Biochemist: The target is an HMA domain-containing protein from Actinomycetes: MSTTTQTEITVAGMTCGHCTAAVSSELSALPGVVAVAVDLHPGEDSPVTITSEAPLDPAVVADAVAEAGYSLR

The starting antibody Fv has heavy (HC) and light (LC) chains, each numbered sequentially: VH: QVQLVQSGAEVKKPGASVKVSCKASGYTFTTHSIHWVRQAPGQGLEWMGRINPYVDYTKYAPRLQDRVTMTRDTSTSTVYMELSSLRSEDTAVYYCARRDSGYEDSEGNRSYWGQGTTVTVSS VL: DVVMTQSPLSLPVTLGQPASISCKSSQSDLDDGNPFQINWFQQRPGQSPRRLIYKYSNRDSGVPDRFSGSGSGTDFTLKISRVEAEDVGVYYCMQVSAGLNTFGQGTRLEIK

Predicted structure:
């Protein structure tokens, strides 16, 4: 069995590929993150799936998204 | 309750380094990034960079990245900003700051700022 | 490099009258004109700055509703519907782009 965990979050306010790259970059810097998948819905809420080796602290995830310039729902 | 308390004023000569501390209390230190912002006398605000204390991850303003280093000590809940090769134009008040939660609907959205640290660089 | 240009740089206002501060981002030719990246800060005389507005239009906790933010693309505005004496200070816009933060030059609001 895989030991990876998927965390699903909803990111408000992304409009373009530069937005998704910024969010992906900040999330990928978190320890144990192996993949970030953004389902971009421009001008709306966009689902993001984070694959990691261990569960992520929600406050740390929220901080990373905020540092990219966006926010969680 | 959230509080950022900075180290005291410094007077330095050109070419020296300065290390300013920012001690955080009232929250879990590793859950929020700390930013550094400076303000020269009579001038506007300049963002210097930030540190994520959870992973010791930093991002610096491109203009300063060759001279600025940010570190943290999780055992004392303190972040440090060190600026090297000081020049007279580095004379400024240096602030540390923390943003609120990254949640859209989080209660009590606000920013928290240290009291500022005056660094004077003079020959 | 992002440049944030505020206007006016000096804004004398009569008590009780409206005030409006403009902020323009140099990133107009990118498809990232996302207003969620704009914040507004107030610095009263002798004090540390504080954030007033995040994500271009949302007030921080404790900020009076006479402050409002708006804008789109690269053009953003902070409005004060009725200026009070406590509003004296310098106002800064700030943009977050690619994890970097950039302040405008500031607008000094004074009571005339």

Structural biologist: Every structure and binding outcome here is predicted, and none is measured.

Biochemist: The first design has H to P at HC position 35 and R to S at HC position 50. HC H35 hydrogen-bonds to target E67, and HC R50 forms salt bridges with target E26 and E67. Would it hold on more firmly?

Structural biologist: No, less firmly by prediction, so the start remains the baseline. HC P35 has no stable contact, and HC S50 only hydrogen-bonds to target E67. New salt bridges elsewhere apparently cannot compensate for weaker pairing with that glutamate and several lost LC contacts.

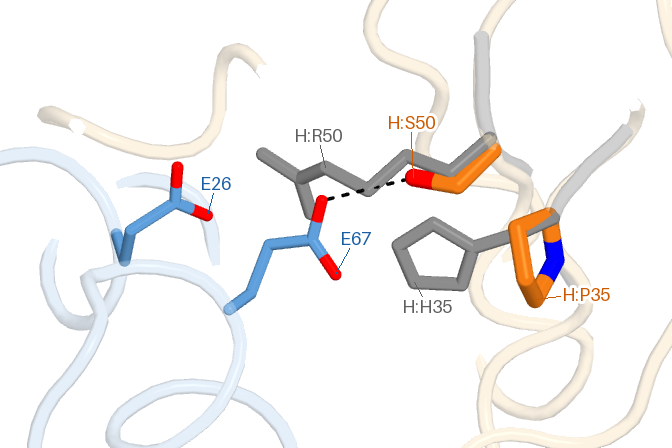
HC H35 to P and R50 to S near target E26 and E67, with old side chains gray, new ones orange and target residues blue. Here and below, any dashes link polar atoms that lie close in one sampled model; a bond that most other predictions lack is treated as absent in the text.

Biochemist: Suppose we have Y to R at HC position 57 and F to Y at LC position 36. The old rings rest on target A29 and G13, respectively. Is this a poorer binder?

Structural biologist: Yes, it is predicted to be poorer. HC R57 keeps target A29 and hydrogen-bonds to target S25, but LC Y36 only grazes target G13. The lost packing may outweigh the added hydrogen bonding.

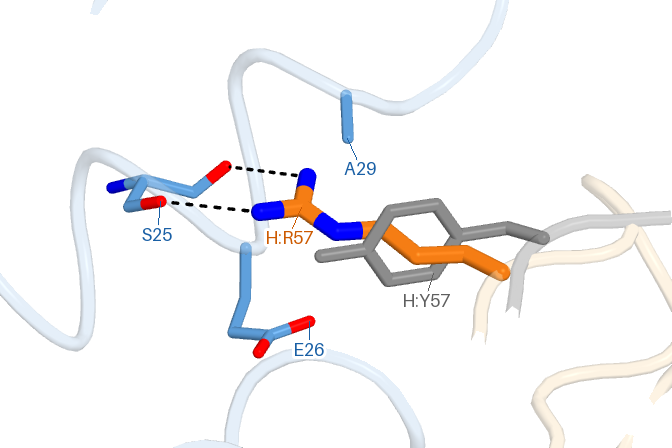
HC Y57 to R, near target S25, E26 and A29.

Biochemist: What affinity change is expected from S to T at HC position 33 and R to F at HC position 50? The serine hydrogen-bonds to target D63, and the arginine pairs with target E26 and E67.

Structural biologist: A large predicted decrease. The complex cannot be modelled reliably, so its contacts are unknown. Plausibly, phenylalanine leaves two acidic side chains without their positive partner.

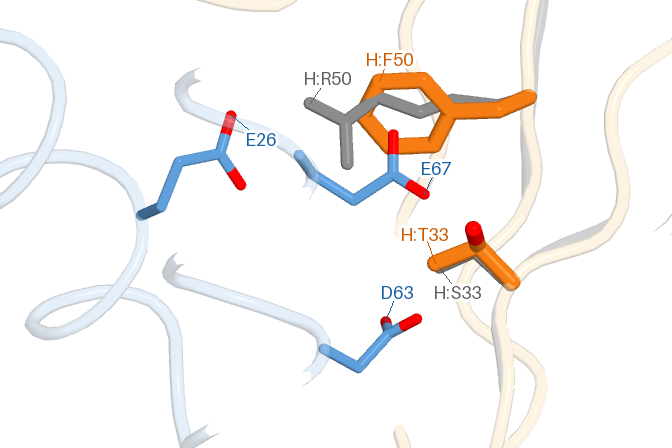
HC S33 to T and R50 to F, overlaid on the baseline pose near target E26, D63 and E67.

Biochemist: Take V to F at HC position 55 and Q to H at LC position 37. The valine touches target P31, and the glutamine hydrogen-bonds to target Y70. Better or worse?

Structural biologist: A better binder in the prediction, and both mutations enter the baseline. HC F55 spreads across target A29, L30 and P31, while LC H37 merely brushes target G69. Covering more nonpolar surface probably helps, though neither mutation is tested alone.

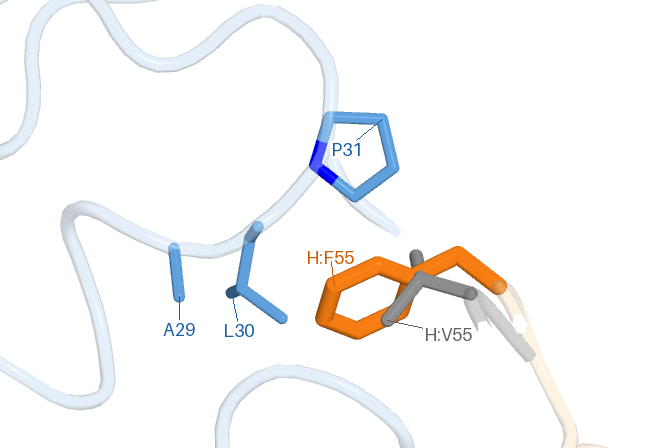
HC V55 to F, near target A29, L30 and P31.

Biochemist: What's the likely effect of F to I at HC position 55, on that same patch, with D to S at LC position 32, which lies against target T15?

Structural biologist: A large loss in predicted binding. HC I55 keeps target L30 and P31 but misses A29, and LC S32 makes no lasting contact. Both replacements may be too short to fill the space.

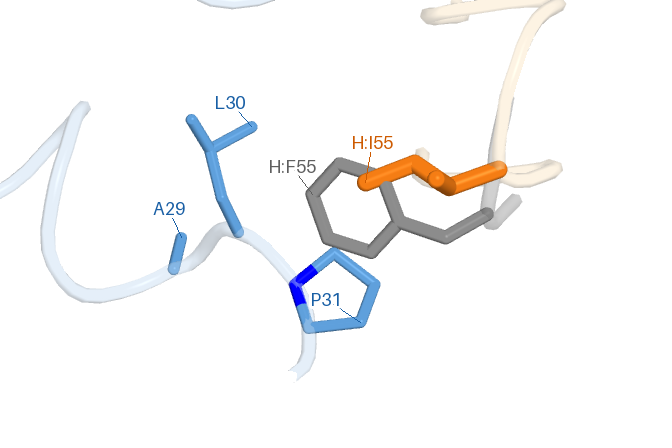
HC F55 to I, near target A29, L30 and P31.

Biochemist: Consider F to V at HC position 55 and R to D at HC position 99. The ring covers target A29 to P31; the arginine touches target A66 and pairs with E67. Would the grip be firmer?

Structural biologist: No, the modelled grip is far weaker. HC V55 reaches only target P31, and HC D99 has no steady partner. The smaller contact patch and a negative charge near an acidic helix could both contribute.

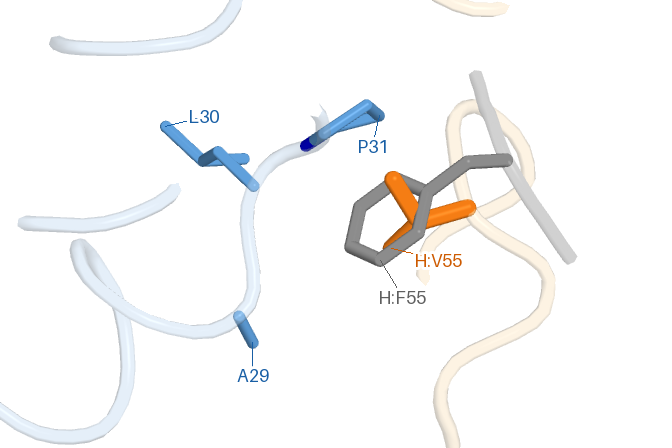
HC F55 to V, near target A29, L30 and P31.

Biochemist: Suppose the design has D to S at LC position 32 and V to R at LC position 96, which contact target T15 and G69, respectively. Does binding suffer?

Structural biologist: Yes, badly, according to the prediction. LC R96 hydrogen-bonds to the backbone of target A66 and E67, while LC S32 hardly reaches target T15. Arginine may be too bulky here, but both designs carrying LC S32 fall sharply, so the serine could be responsible.

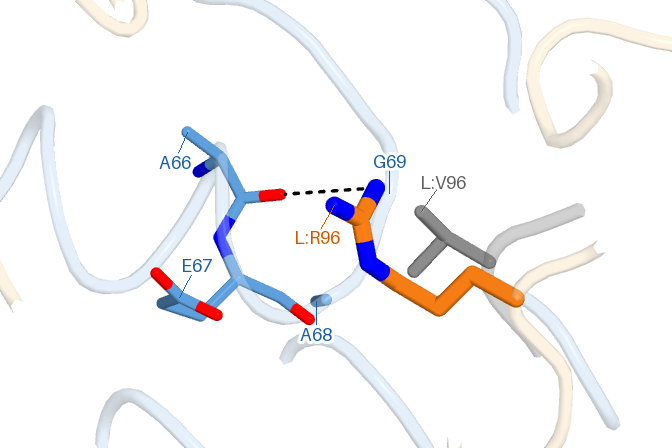
LC V96 to R, near target A66, E67, A68 and G69.

Biochemist: Next come R to H at HC position 99 and E to R at HC position 104. HC R99 pairs with target E67; HC E104 hydrogen-bonds to target S71 and L72 and lies against R73. How should affinity change?

Structural biologist: No change to speak of is predicted, so the baseline stays. HC H99 loses contact. HC R104 keeps the backbone bond to target L72 but puts positive charge beside target R73. A new salt bridge from HC D105 to target R73 may offset these costs.

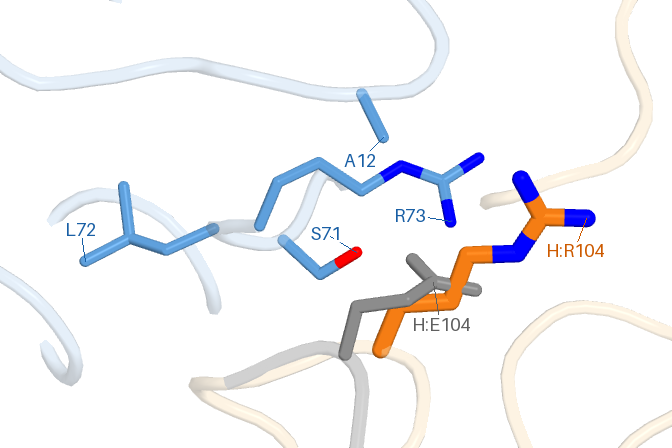
HC E104 to R, near target A12, S71, L72 and R73.

Biochemist: How do you assess R to L at HC position 50 with D to R at LC position 29? The old arginine bridges target E26 and E67, while the aspartate just grazes target H18.

Structural biologist: A far worse binder by prediction, with no trustworthy pose to read contacts from. Removing the positive charge between the two glutamates is again a likely cause.

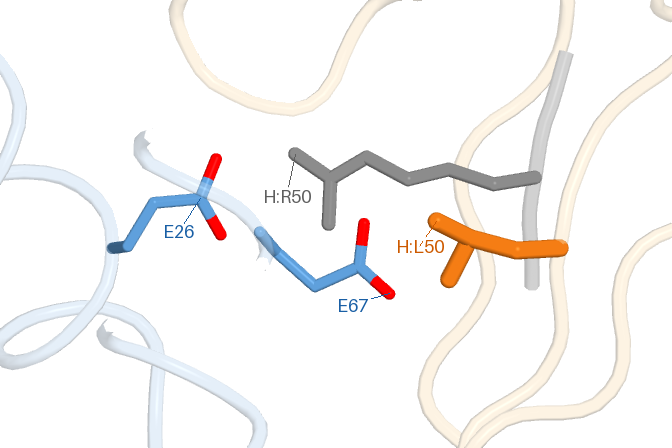
HC R50 to L, near target E26 and E67.

Biochemist: What's the likely effect of Y to A at HC position 54 and D to S at LC position 29? The tyrosine sits on target P31 and V60, and the aspartate skims target H18.

Structural biologist: A loss in predicted binding. HC A54 scarcely reaches target V60, and LC S29 has no stable contact. A methyl group probably cannot replace the ring over this hydrophobic patch.

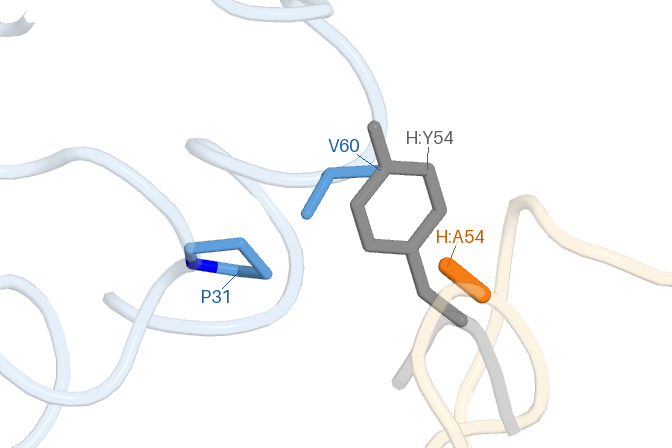
HC Y54 to A, near target P31 and V60.

Biochemist: With K to R at HC position 59 and D to L at LC position 29, would the antibody hold more tightly? In the baseline, the lysine pairs with target E26, and the aspartate brushes target H18.

Structural biologist: No, it is computed to hold far less tightly. HC R59 keeps the salt bridge and LC L29 makes no steady contact, which explains little. Packing against target G13, G69 and R73 disappears elsewhere, perhaps because the loops shift.

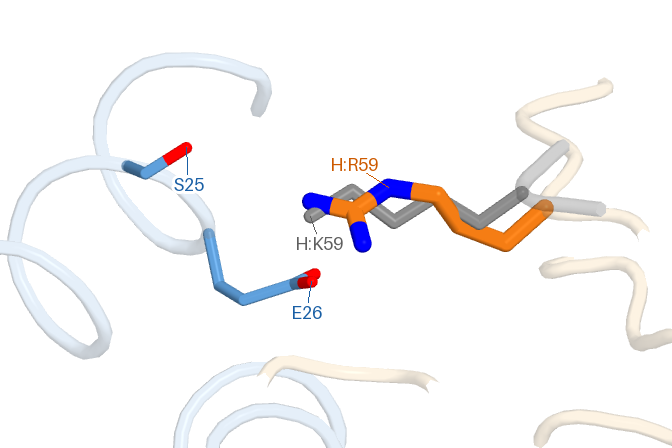
HC K59 to R, near target S25 and E26.

Biochemist: Suppose we have N to D at HC position 52 and G to L at HC position 102. The asparagine lightly touches target D63, and the glycine shares a backbone hydrogen bond with target L72. Is binding poorer?

Structural biologist: Yes, predicted binding is poorer. HC L102 keeps that bond and adds contact with target S71, but HC D52 sits near the equally negative target D63. Repulsion may outweigh the added contacts.

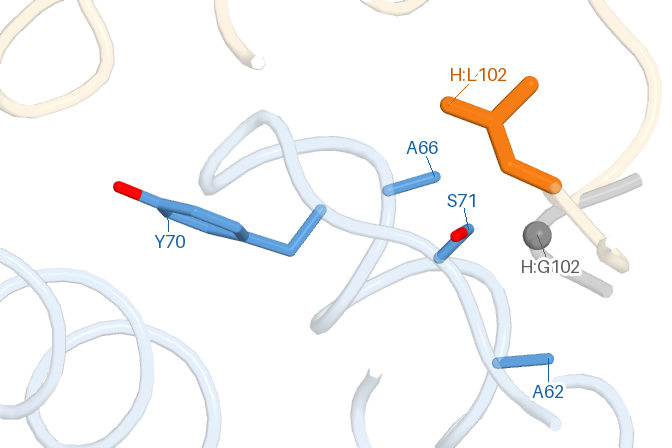
HC G102 to L, near target A62, A66, Y70 and S71.

Biochemist: What affinity change is expected from S to A at HC position 33 and R to K at HC position 50? The baseline serine hydrogen-bonds to target D63 and E67, and the arginine spans target E26 and E67.

Structural biologist: A large computed decrease. HC A33 retains the backbone bond to target D63 but loses the hydroxyl's bonds, and HC K50 pairs only with target E67. Charge alone may not suffice, since arginine's broad guanidinium group engages two carboxylates more readily, though the missing hydroxyl could matter as much.

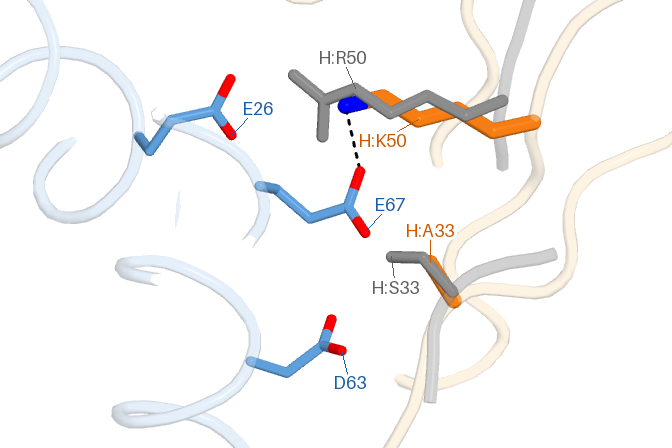
HC S33 to A and R50 to K, near target E26, D63 and E67.

Biochemist: Do Y to N at HC position 57 and N to L at LC position 34 make a better or worse binder? HC Y57 leans on target A29, and LC N34 hydrogen-bonds to the backbone of target G13.

Structural biologist: A much worse one, as modelled. Neither replacement keeps a stable contact; leucine's side chain cannot hydrogen-bond. LC P35 now meets target H18 and C19 while other packing is lost, suggesting an unfavorable rearrangement.

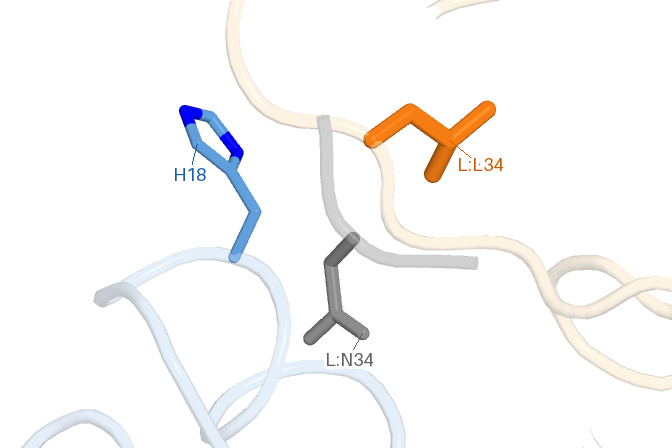
LC N34 to L near target H18, with the baseline binder overlaid on the new pose.

Biochemist: What's the likely effect of F to Y at HC position 55 and G to A at LC position 99? The phenylalanine covers target A29, L30 and P31, and the glycine scarcely meets target E26 and E67.

Structural biologist: A predicted loss in binding. HC Y55 trades target A29 for V60, and LC A99 settles against target E26. These contacts don't clearly explain the loss, although a hydroxyl may be costly on a nonpolar patch.

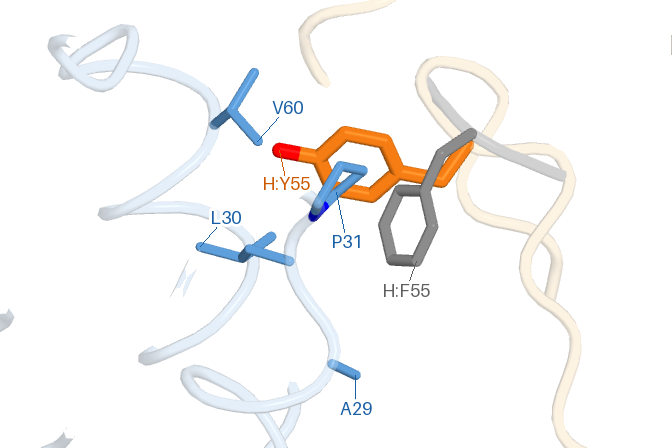
HC F55 to Y, near target A29, L30, P31 and V60.

Biochemist: Take S to G at HC position 101 and E to Y at HC position 104. The serine has no stable contact; the glutamate hydrogen-bonds to target S71 and L72 and touches R73. Would this design hold more firmly?

Structural biologist: Yes, more firmly by prediction, and it becomes the baseline. The backbone of HC G101 hydrogen-bonds to target S71. HC Y104 lies against target S71 and R73, preserving the backbone bond to L72. Glycine may let the loop settle while the ring supplies a broad packing surface, but their contributions cannot be separated.

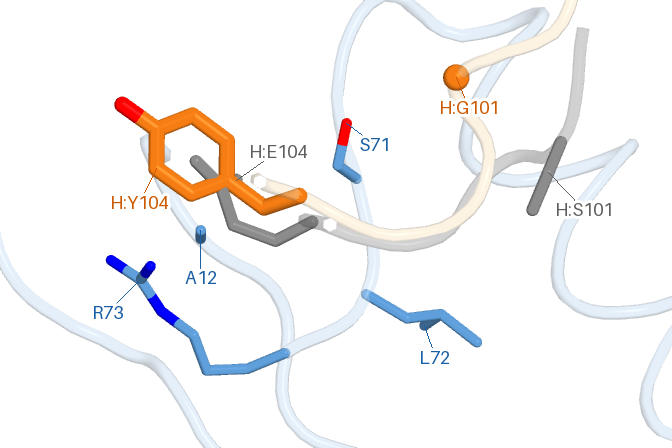
HC S101 to G and E104 to Y, near target A12, S71, L72 and R73.

Biochemist: Which design is best overall?

Structural biologist: That one, which is predicted to bind far better than the start, with moderate confidence in its interface. It carries V to F at HC position 55, S to G at HC position 101, E to Y at HC position 104 and Q to H at LC position 37: VH: QVQLVQSGAEVKKPGASVKVSCKASGYTFTTHSIHWVRQAPGQGLEWMGRINPYFDYTKYAPRLQDRVTMTRDTSTSTVYMELSSLRSEDTAVYYCARRDGGYYDSEGNRSYWGQGTTVTVSS VL: DVVMTQSPLSLPVTLGQPASISCKSSQSDLDDGNPFHINWFQQRPGQSPRRLIYKYSNRDSGVPDRFSGSGSGTDFTLKISRVEAEDVGVYYCMQVSAGLNTFGQGTRLEIK

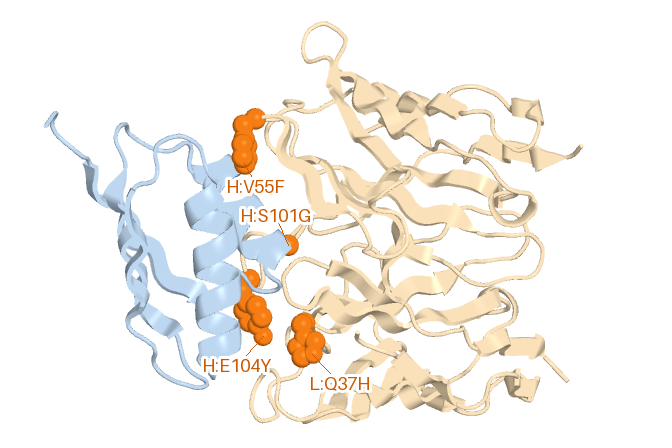
The whole final complex, with the target pale blue, the binder pale orange and side chains differing from the start as orange spheres.

Biochemist: What does this target want from a binder?

Structural biologist: The mutations come in pairs, so preferences at single positions are inferences. Against acidic target E26, D63 and E67, the predictions favor positive charge and hydrogen-bond donors: HC R50, supported by HC S33, H35 and K59. Every design replacing HC R50 loses predicted affinity, even with lysine.

On the nonpolar patch of target A29, L30, P31 and V60, they favor aromatic HC Y54, F55 and Y57. Along target S71 to R73, they favor backbone pairing through HC G102 and Y104, with flexible HC G101 and ring packing from HC Y103 and Y104.

They also favor keeping acidic LC D29 and D32, the amide of LC N34 and ring of LC F36 beside target G13, and compact LC V96 against target G69. They argue against shrinking the aromatics, adding negative charge near target D63 or E67, and trading established packing for extra hydrogen bonds.